# Reading an Antibody Interface on Acyloxyacyl Hydrolase

The target is an acyloxyacyl hydrolase from Paracoccaceae, and the sequence shown may be a single domain of it. Enzymes of this name are known for removing fatty acyl chains from bacterial lipopolysaccharide.

Target sequence: MWFGRLFRGLGAGLLALAATPAAAWTPASLIAPCEGDCAVSIYGGTYVENAMAKVLVTRPEFPASWDYTTDDHLIATAISREAGWLWDRHVSLEPEVGIGQRFGRQKATEVWGALFVRYHGFPWDGVVRTTVAVSTGLNWASDKTAVERDRNQNDEEGSHVLHFLAPEVTFSLPSHPGAELLFRMHHRSGIFGLINGASGGAQYATVGLRLHF

The site mixes charge with hydrophobic surface. Glu35, Asp37, Glu82, Asp88 and Asp125 are acidic; Arg89 and Arg129 are basic. Among them lie His90, His212, Trp85, Trp124, Val127, Phe213 and several prolines and glycines.

The binder is an antibody Fv with a heavy chain (HC) and a light chain (LC), each numbered sequentially from its first residue.

Starting design: VH: DVQLQESGPSLVKPSQTLSLTCSVTGDSIRLKWWSWIRKFPGNRLEYMGYVRPGDGAEYNPSLKSRISITRDTSKNQYYLDLNSVTTEDTATYYCANFTLDYWGQGTLVTVSA VL: DIVLTQSPATLSVTPGNSVSLSCRASQSVFIFLHWYQQKSHESPRLLIKYASTRESGIPSRFRGRGRGTRFRLSINSVETEDFGMYFCQQNLLFPFTFGGGTKLEIK

A model of the two together, with the target as the first chain:
Amino acid sequence: MWFGRLFRGLGAGLLALAATPAAAWTPASLIAPCEGDCAVSIYGGTYVENAMAKVLVTRPEFPASWDYTTDDHLIATAISREAGWLWDRHVSLEPEVGIGQRFGRQKATEVWGALFVRYHGFPWDGVVRTTVAVSTGLNWASDKTAVERDRNQNDEEGSHVLHFLAPEVTFSLPSHPGAELLFRMHHRSGIFGLINGASGGAQYATVGLRLHF
Amino acid sequence: DVQLQESGPSLVKPSQTLSLTCSVTGDSIRLKWWSWIRKFPGNRLEYMGYVRPGDGAEYNPSLKSRISITRDTSKNQYYLDLNSVTTEDTATYYCANFTLDYWGQGTLVTVSA
Amino acid sequence: DIVLTQSPATLSVTPGNSVSLSCRASQSVFIFLHWYQQKSHESPRLLIKYASTRESGIPSRFRGRGRGTRFRLSINSVETEDFGMYFCQQNLLFPFTFGGGTKLEIK
Repeated sequence: MWFGRLFRGLGAGLLALAATPAAAWTPASLIAPCEGDCAVSIYGGTYVENAMAKVLVTRPEFPASWDYTTDDHLIATAISREAGWLWDRHVSLEPEVGIGQRFGRQKATEVWGALFVRYHGFPWDGVVRTTVAVSTGLNWASDKTAVERDRNQNDEEGSHVLHFLAPEVTFSLPSHPGAELLFRMHHRSGIFGLINGASGGAQYATVGLRLHF
Repeated sequence: DVQLQESGPSLVKPSQTLSLTCSVTGDSIRLKWWSWIRKFPGNRLEYMGYVRPGDGAEYNPSLKSRISITRDTSKNQYYLDLNSVTTEDTATYYCANFTLDYWGQGTLVTVSA
Repeated sequence: DIVLTQSPATLSVTPGNSVSLSCRASQSVFIFLHWYQQKSHESPRLLIKYASTRESGIPSRFRGRGRGTRFRLSINSVETEDFGMYFCQQNLLFPFTFGGGTKLEIK
């Protein structure tokens, strides 16, 4: 009985969220001049053998204990803009487009379009401004790389297009908030086989800089 | 040499909205964070909240249902709106940068019938 | 919220003498405790940041020390221009808070 109440409450809650100021989302013009709400990012890193879901969710491990490779790297750049706010300006919605180049063991160009959801409400922001975010979107790669094929249990061929899910944390100094240090797990996978039968994925542990303009 | 200056009404009636403007000169507000602070009679200071790029803001929980801090980068100004004021909101209001090393001169706002 | 308790509430001193002001936090703020001076009809002025670092232009007679929950501001050889209110402020955790103030007045 209480599950039925949850579903009815969830449906009404979702409609109320869409109708309330706390849930209100107003698209910004993407062609308007940037007023501190645009950003450019550059980041790079190394392939991690660990499955992202395991090391971040089901069996969390410190980043120092992850299985970094020495021969599989990524460099990437991206442009993003804050397109709206939720929960009394604690959560931003941020479209991003990016391009990346794998080099070393794997050679492929990646292009993605994604929406990042970012939380800004940490109480220690007076010392070091901290945000956390996660994306959802699509990532195209120029090659169905051998690593992704080897990890794909449902389709040995893999896919050029995979889901882009990139958890991220950023830090900046309150005195210079327009420049951020970012740590991103650059990840693409098939959402449990939903994208062209691909279930495996690849992830790069990355560090970079974001500049707002 | 950043300078901040508060402006707005000195007298507001109960239940109305107190609206103040901070004009910033000597620096752009675009990429920095900006604060509002108030000092009550009896010398108690209260940090009210701040606004940041992307128009994000954080508000003191004691005020969060009544306060709004916004900005207009084209005018290089940011604003305080405090709704449903009472006589207990009588205070001197200051604008300041986020690190609180540059302050405006302050403006006294009296809330009375 | 982190409560900052300043003592004494009023401190009377003859110019030339030295004084010490206390600020106690309800929980650790590490070094993220700052000291402000406010003279009559003026805005607060930052004196000491991060517990012990003097702001540019602040005379060396002002010294801060402390870490965690207990902080002190010392003024060696108080001058007539030093009379007024002194506040401590923490910015470790939002909402940022101020102490209740110490009034430094002429004896």

Nothing here was measured at the bench: the structures and the outcomes are all computed. Each mutant is compared with the incumbent, meaning the best design so far, and replaces it only if the model prefers it.

## 1. HC Tyr59 and HC Phe98

HC Tyr59, in CDR-H2, becomes leucine, and HC Phe98, in CDR-H3, becomes tyrosine. What do Tyr59→Leu and Phe98→Tyr do together?

The mutant is less likely to bind, by the model, so the starting design remains the incumbent. Tyr59 only grazes target Arg89, and Leu59 has no lasting contact at all. Phe98 lies against target Gly126 and Pro174. Tyr98 keeps both and adds side-chain hydrogen bonds to the backbone of Asp125 and Gly126. Elsewhere, HC Leu31 loses its packing on target His212. The new hydrogen bonds may do little more than replace bonds to water, but the two substitutions cannot be judged separately.

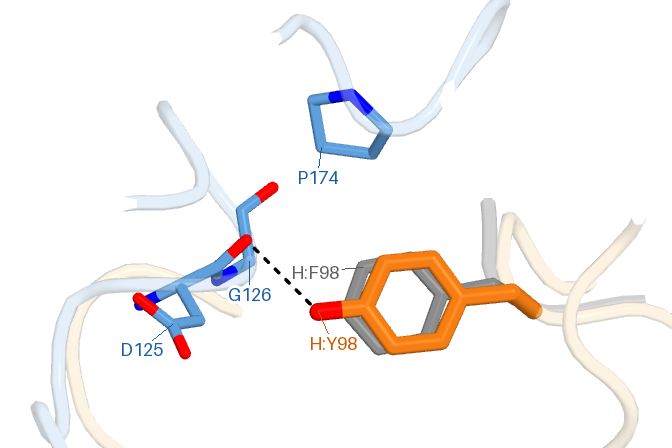
Close-up of HC Phe98→Tyr, with the old side chain gray, the new one orange, and target residues Asp125, Gly126 and Pro174 blue. In every panel, a dashed line is a polar contact in that particular model; the discussion ignores those that don't recur across predictions.

## 2. HC Leu31 and LC Phe32

One hydrophobic side chain grows and another shrinks: HC Leu31→Phe in CDR-H1 and LC Phe32→Leu in CDR-L1. Does the exchange suit the target?

By the model, this mutant is far less likely to bind, and the incumbent stays. Leu31 packs against target His212, and LC Phe32 covers target Val127. The model cannot place the mutant reliably, so its new contacts are unknown. Both replacements are still hydrophobic, which makes size or shape a likelier problem than polarity. Which substitution matters more is unresolved.

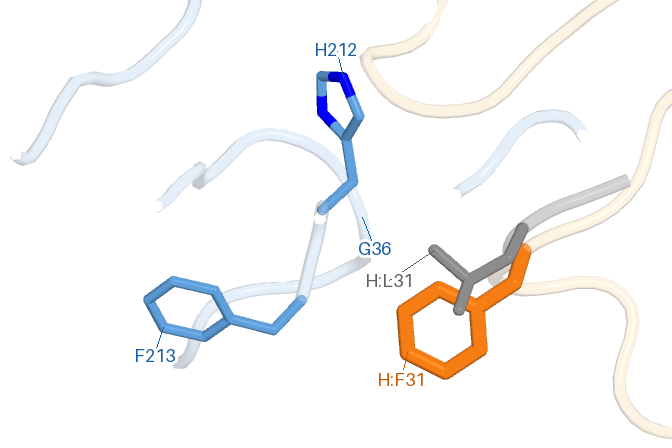
Close-up of HC Leu31→Phe, with target residues Gly36, His212 and Phe213.

## 3. HC Arg30, HC Gly54 and LC Leu93

Three loops change at once: HC Arg30→Trp in CDR-H1, HC Gly54→Leu in CDR-H2, and LC Leu93→Val in CDR-L3. How does the set fare?

Binding becomes far less likely, by the model, and the incumbent is unchanged. Arg30 lightly touches target Cys34, Glu35, Gly36 and Phe213. Gly54 makes a hydrogen bond to Trp85 through its own backbone, and LC Leu93 packs on Pro123 and Trp124. With no trustworthy placement for the mutant, the fate of these contacts cannot be read. Trp30 does give up a positive charge close to acidic Glu35, which may contribute, though no single substitution can be blamed.

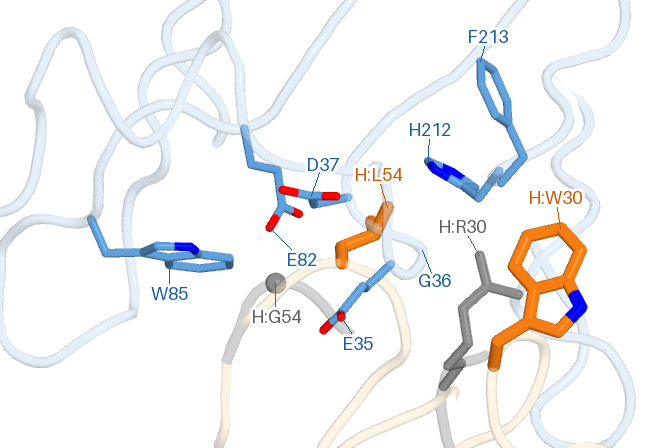
Close-up of HC Arg30→Trp and HC Gly54→Leu, with target residues including Glu35, Gly36, Asp37, Glu82 and Trp85.

## 4. HC Arg30 to glycine

Now HC Arg30 changes alone, to a residue with no side chain. What does Arg30→Gly cost or gain?

The model rates this mutant less likely to bind, and the incumbent holds. Gly30 still brushes target Glu35 and Gly36 but no longer reaches Cys34 or Phe213. Two changes elsewhere look helpful: HC Lys64 forms a salt bridge with target Asp88, and HC Arg52 is no longer close to the like-charged Arg129. They do not rescue the prediction. Losing a positive charge beside Glu35 is a plausible reason.

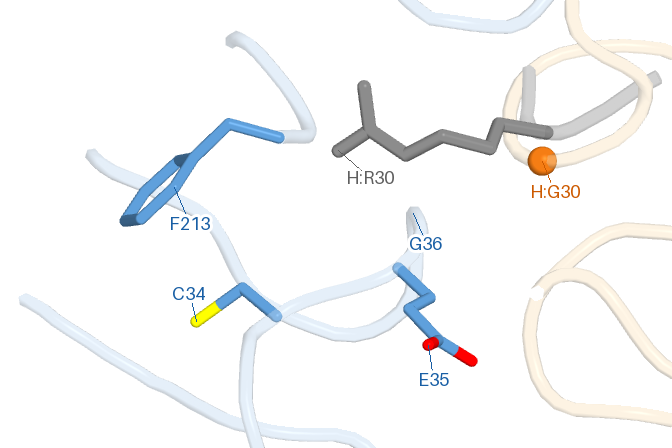
Close-up of HC Arg30→Gly, with target residues Cys34, Glu35, Gly36 and Phe213.

## 5. HC Arg30, HC Leu31 and LC Leu93

Suppose position 30 keeps its charge while its neighbors change: HC Arg30→Lys, HC Leu31→Pro and LC Leu93→Met. Is that a better combination?

It is less likely to bind, by the model, so the incumbent stays. Lys30 looks well placed, with a side-chain hydrogen bond to the backbone of target Cys34 and packing on Glu35. LC Met93 keeps the contacts with Pro123 and Trp124. Pro31, however, gives up His212 for a slight touch on Pro177. That lost hydrophobic packing is the clearest deficit, but the three substitutions came together.

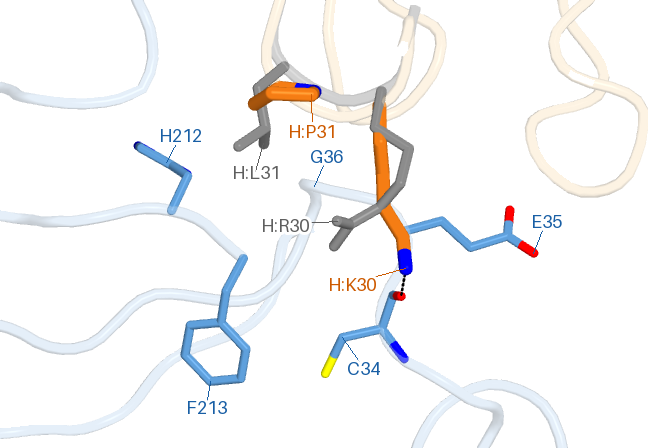
Close-up of HC Arg30→Lys and HC Leu31→Pro, with target residues Cys34, Glu35, Gly36, His212 and Phe213.

## 6. HC Gly54 and LC Leu93

HC Gly54→Ala adds a single methyl group in CDR-H2, while LC Leu93→Tyr puts a polar aromatic in CDR-L3. What is the result?

This mutant is far less likely to bind, by the model, and the incumbent is kept. Ala54 retains the backbone hydrogen bond to target Trp85 and also packs on Asp37 and Glu82. LC Tyr93 still packs on Pro123 but loses Trp124. A methyl group has little to offer two acidic side chains, yet the contacts do not account for so large a drop.

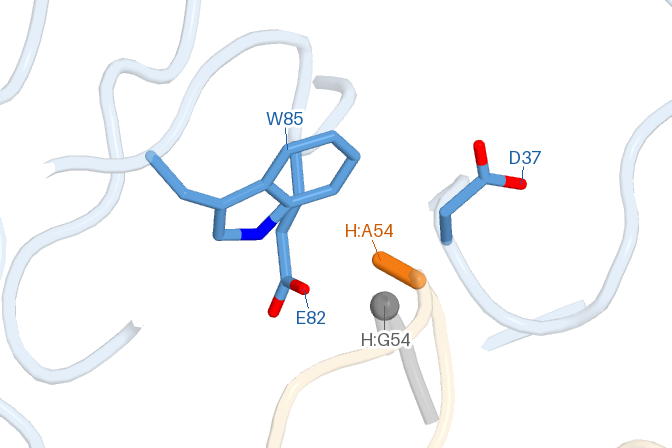
Close-up of HC Gly54→Ala, with target residues Asp37, Glu82 and Trp85.

## 7. HC Thr99

HC Thr99 sits in CDR-H3, beside Phe98, and has no steady contact with the target. Can Thr99→Tyr make use of the position?

By the model, the mutant is far less likely to bind; the incumbent does not change. Tyr99 cannot be placed with any confidence, so no new contact can be credited or blamed. The much greater bulk of tyrosine may be hard to fit here.

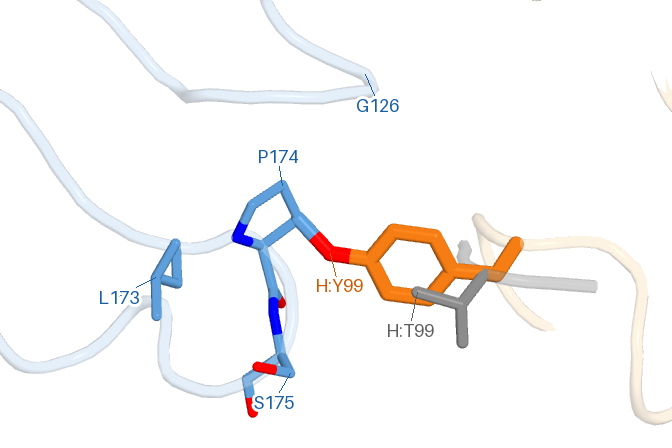
Close-up of HC Thr99→Tyr, with target residues Gly126, Leu173, Pro174 and Ser175.

## 8. HC Tyr50, HC Pro53 and LC Phe32

Two CDR-H2 residues become serine, HC Tyr50→Ser and HC Pro53→Ser, and LC Phe32→Tyr adds a hydroxyl in CDR-L1. Where does this leave the design?

It is more likely to bind, by the model, and becomes the new incumbent with all three substitutions. Tyr50 had only skimmed target Asp125, and Ser50 has no steady contact. Pro53 lightly touched Gly36, Glu82 and Trp85, whereas Ser53 packs on Gly36. LC Tyr32 keeps the packing on Val127, and LC Phe94 now also packs on Asp125. A small polar residue at 53 may suit surroundings that include Glu82, but the gain belongs to the set.

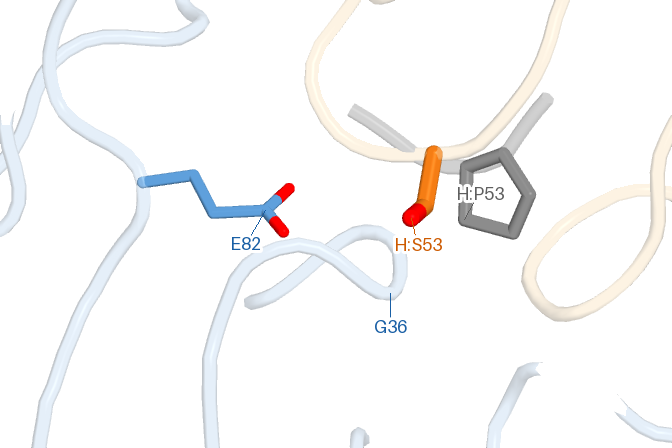
Close-up of HC Pro53→Ser, with target residues Gly36 and Glu82.

## 9. HC Asp55

HC Asp55 lies in CDR-H2, near target Arg89. What follows from reversing its charge with Asp55→Arg?

The model finds binding far less likely, and the incumbent from the previous mutant stays. Asp55 makes its hydrogen bond to Arg89 through its backbone, so the side chain is not what forms that bond. The mutant has no dependable placement. Even so, exchanging a negative charge for a positive one near Arg89 should bring repulsion, a reasonable explanation for the fall.

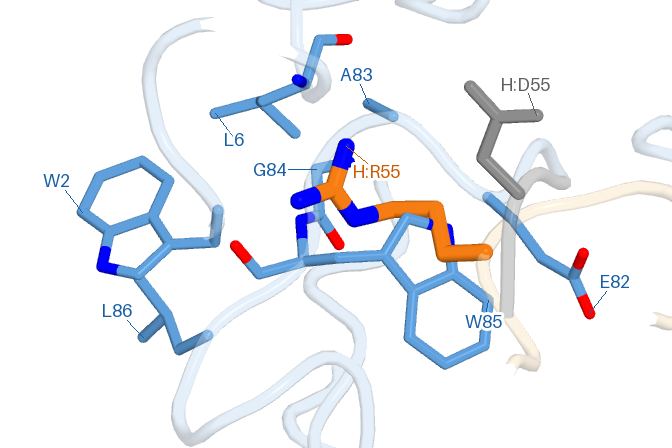
Close-up of HC Asp55→Arg, the variant laid onto the earlier design's pose, with target residues including Glu82, Trp85 and Leu86.

## 10. HC Trp33 and HC Ser53

HC Trp33→Phe trims an aromatic in CDR-H1, and HC Ser53→Asn enlarges a polar residue in CDR-H2. How does the pair compare with the incumbent?

The pair is more likely to bind, by the model, and is carried forward. Trp33 packs on target Asp125, Arg129 and Pro177; Phe33 keeps the last two. Ser53 packs on Gly36, while Asn53 spreads light touches over Gly36, Glu82, Trp85, Arg129 and His212. LC Phe94 loses its packing on Asp125. Asn53 may suit these largely polar neighbors, though the contacts do not fully explain the gain or divide it between the two.

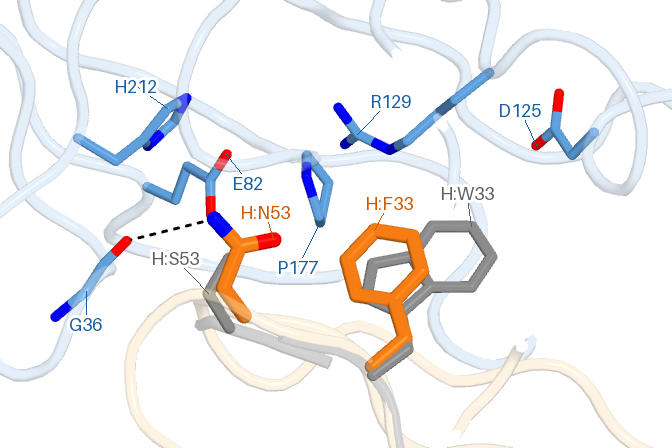
Close-up of HC Trp33→Phe and HC Ser53→Asn, with target residues including Gly36, Glu82, Asp125, Arg129 and Pro177.

## 11. HC Arg30, LC Tyr32 and LC Phe94

Here HC Arg30→Tyr removes a charge, LC Tyr32→Arg introduces one, and LC Phe94→Met replaces an aromatic in CDR-L3. Does the rearrangement work?

Binding is far less likely, by the model, and the incumbent remains. In that design Arg30 packs on target Glu35, LC Tyr32 packs on Val127, and LC Phe94 both packs on Pro123 and shares a backbone-to-backbone hydrogen bond with it. The mutant's own contacts cannot be trusted. The swap takes positive charge from beside Glu35 and puts it beside hydrophobic Val127, a likely mismatch, but the share of each substitution is unknown.

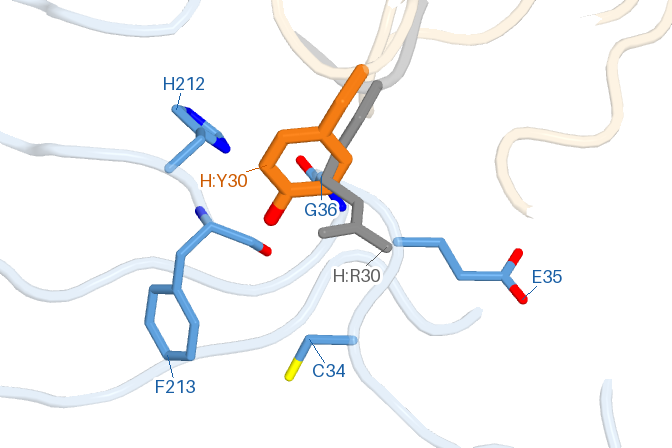
Close-up of HC Arg30→Tyr, the variant laid onto the earlier design's pose, with target residues Cys34, Glu35, Gly36, His212 and Phe213.

## 12. HC Ser50

HC Ser50→Tyr brings back the starting design's residue, now alongside Phe33, Asn53 and LC Tyr32. Is the aromatic worth having in this setting?

By the model, the mutant is more likely to bind, and it becomes the incumbent. Tyr50 itself only brushes target Asp125. Elsewhere, HC Arg52 gains a side-chain hydrogen bond to the backbone of Arg89, and HC Phe98 packs on Asp125. The larger side chain may help indirectly, by supporting its neighbors. As a lone substitution, it shows that tyrosine is preferred to serine in this background.

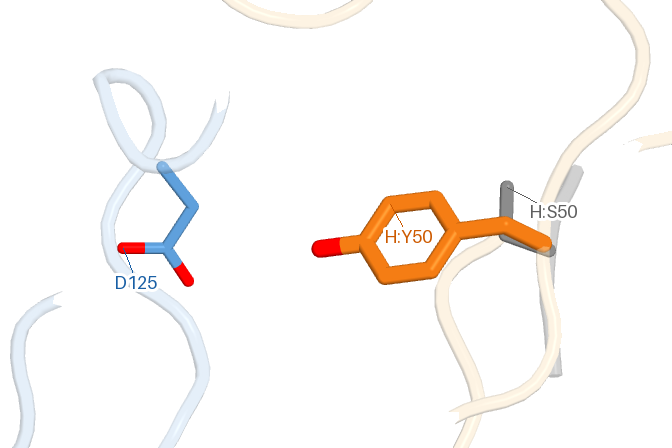
Close-up of HC Ser50→Tyr, with target residue Asp125.

## 13. HC Tyr50 to tryptophan

If an aromatic can sit at HC position 50, what about a larger one, Tyr50→Trp?

The mutant is less likely to bind, by the model, so Tyr50 stays in the incumbent. Trp50 has the same faint contact with target Asp125, but HC Arg52 loses its hydrogen bond to the backbone of Arg89. Tryptophan's extra bulk may disturb the neighborhood.

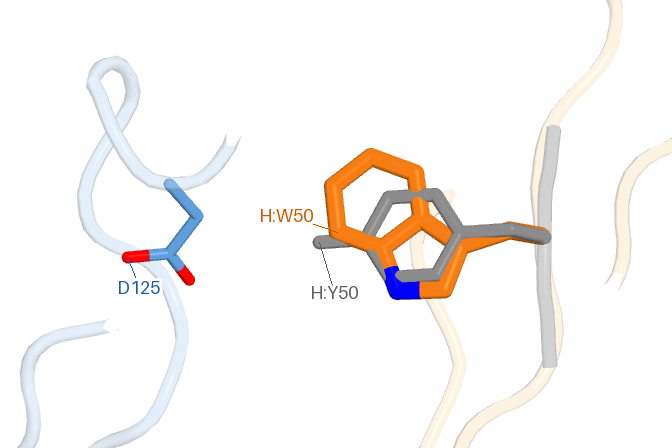
Close-up of HC Tyr50→Trp, with target residue Asp125.

## 14. HC Arg30 to aspartate

HC Arg30→Asp, made alone, reverses the charge in CDR-H1. How does the target's surface receive it?

The model makes this mutant far less likely to bind, and the incumbent is retained. Arg30 hydrogen-bonds through its side chain to the backbone of target Cys34 and packs on Glu35. Asp30 has no reliable placement, but a negative charge near Glu35 should be repelled, where arginine's positive charge is attracted.

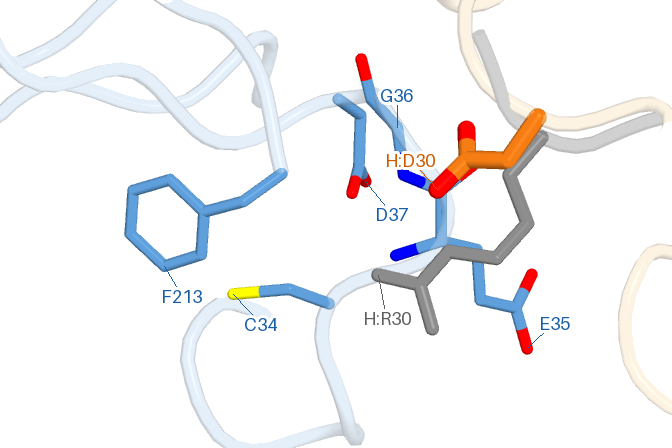
Close-up of HC Arg30→Asp, the variant laid onto the earlier design's pose, with target residues Cys34, Glu35, Gly36, Asp37 and Phe213.

## 15. HC Leu31, HC Tyr59 and LC Leu92

Three modest-looking changes come together: HC Leu31→Val, HC Tyr59→Phe and LC Leu92→Lys in CDR-L3. What is their joint effect?

The mutant is less likely to bind, by the model, and the incumbent stands. Leu31 packs on target His212 and Phe213; Val31 keeps only His212 but gains a backbone-to-backbone hydrogen bond with Gly178. Tyr59 hydrogen-bonds to Arg89, which Phe59 merely grazes. LC Lys92 repeats the light touches of Leu92 on Pro123, Trp124 and Val127. Elsewhere, HC Asn53 gains a hydrogen bond to His212, while HC Glu58 loses its packing on His90. Phenylalanine lacks the hydroxyl needed for Tyr59's bond, a plausible part of the loss, though not an isolated one.

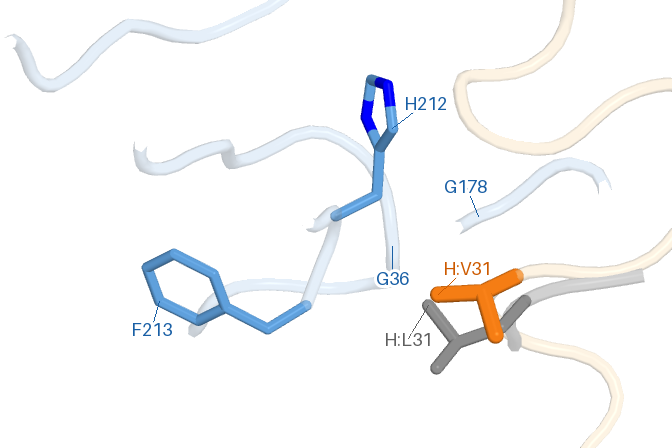
Close-up of HC Leu31→Val, with target residues Gly36, Gly178, His212 and Phe213.

## The final design

The best design overall is the incumbent set by HC Ser50→Tyr. It differs from the start by HC Trp33→Phe, HC Pro53→Asn and LC Phe32→Tyr, and is far more likely to bind than the start, by the model.

Final design: VH: DVQLQESGPSLVKPSQTLSLTCSVTGDSIRLKFWSWIRKFPGNRLEYMGYVRNGDGAEYNPSLKSRISITRDTSKNQYYLDLNSVTTEDTATYYCANFTLDYWGQGTLVTVSA VL: DIVLTQSPATLSVTPGNSVSLSCRASQSVFIYLHWYQQKSHESPRLLIKYASTRESGIPSRFRGRGRGTRFRLSINSVETEDFGMYFCQQNLLFPFTFGGGTKLEIK

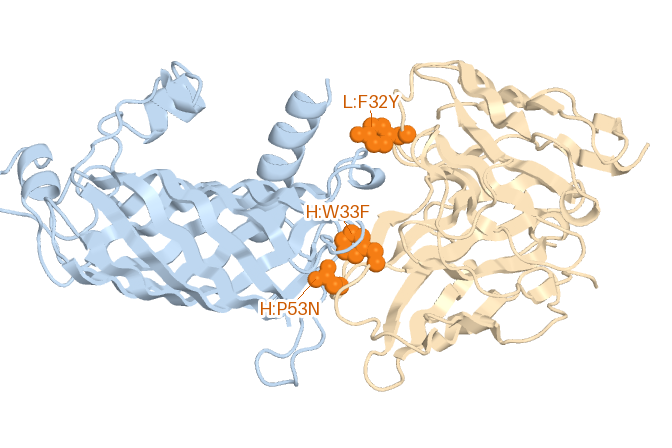
The whole final complex, with the target pale blue, the binder pale orange, and the side chains that differ from the start as orange spheres.

## What this target wants from a binder

The predictions favor a positive side chain at HC 30, facing target Glu35. Glycine and aspartate each do worse there alone, and aspartate much worse. Lysine makes similar contacts but was seen only in a losing combination.

Near target Arg89, they favor keeping HC Asp55 and avoiding a positive charge. HC Arg52 and Tyr59 add hydrogen bonds to Arg89, and HC Glu58 bonds to His90. At HC 50, tyrosine is preferred to both serine and tryptophan, probably for its fit, since it hardly touches the target.

Hydrophobic and aromatic side chains serve the rest. HC Leu31 packs on His212 and Phe213, HC Phe33 on Arg129 and Pro177, and HC Phe98 on Asp125, Gly126 and Pro174. On the light chain, Tyr32 covers Val127, while Leu93 and Phe94 pack on Pro123. Replacing Leu31, Leu93 or Phe94 never helped, but always alongside other changes, so the case for each is suggestive only. The same doubt covers the gains that came with Phe33, Asn53 and LC Tyr32.

Bulk deserves caution. Tyrosine at HC 99 is strongly disfavored on its own, and HC Gly54 is best left alone, although both of its replacements were tested in company. Finally, an added contact is no guarantee: several mutants gained hydrogen bonds or packing and were still predicted to bind less well.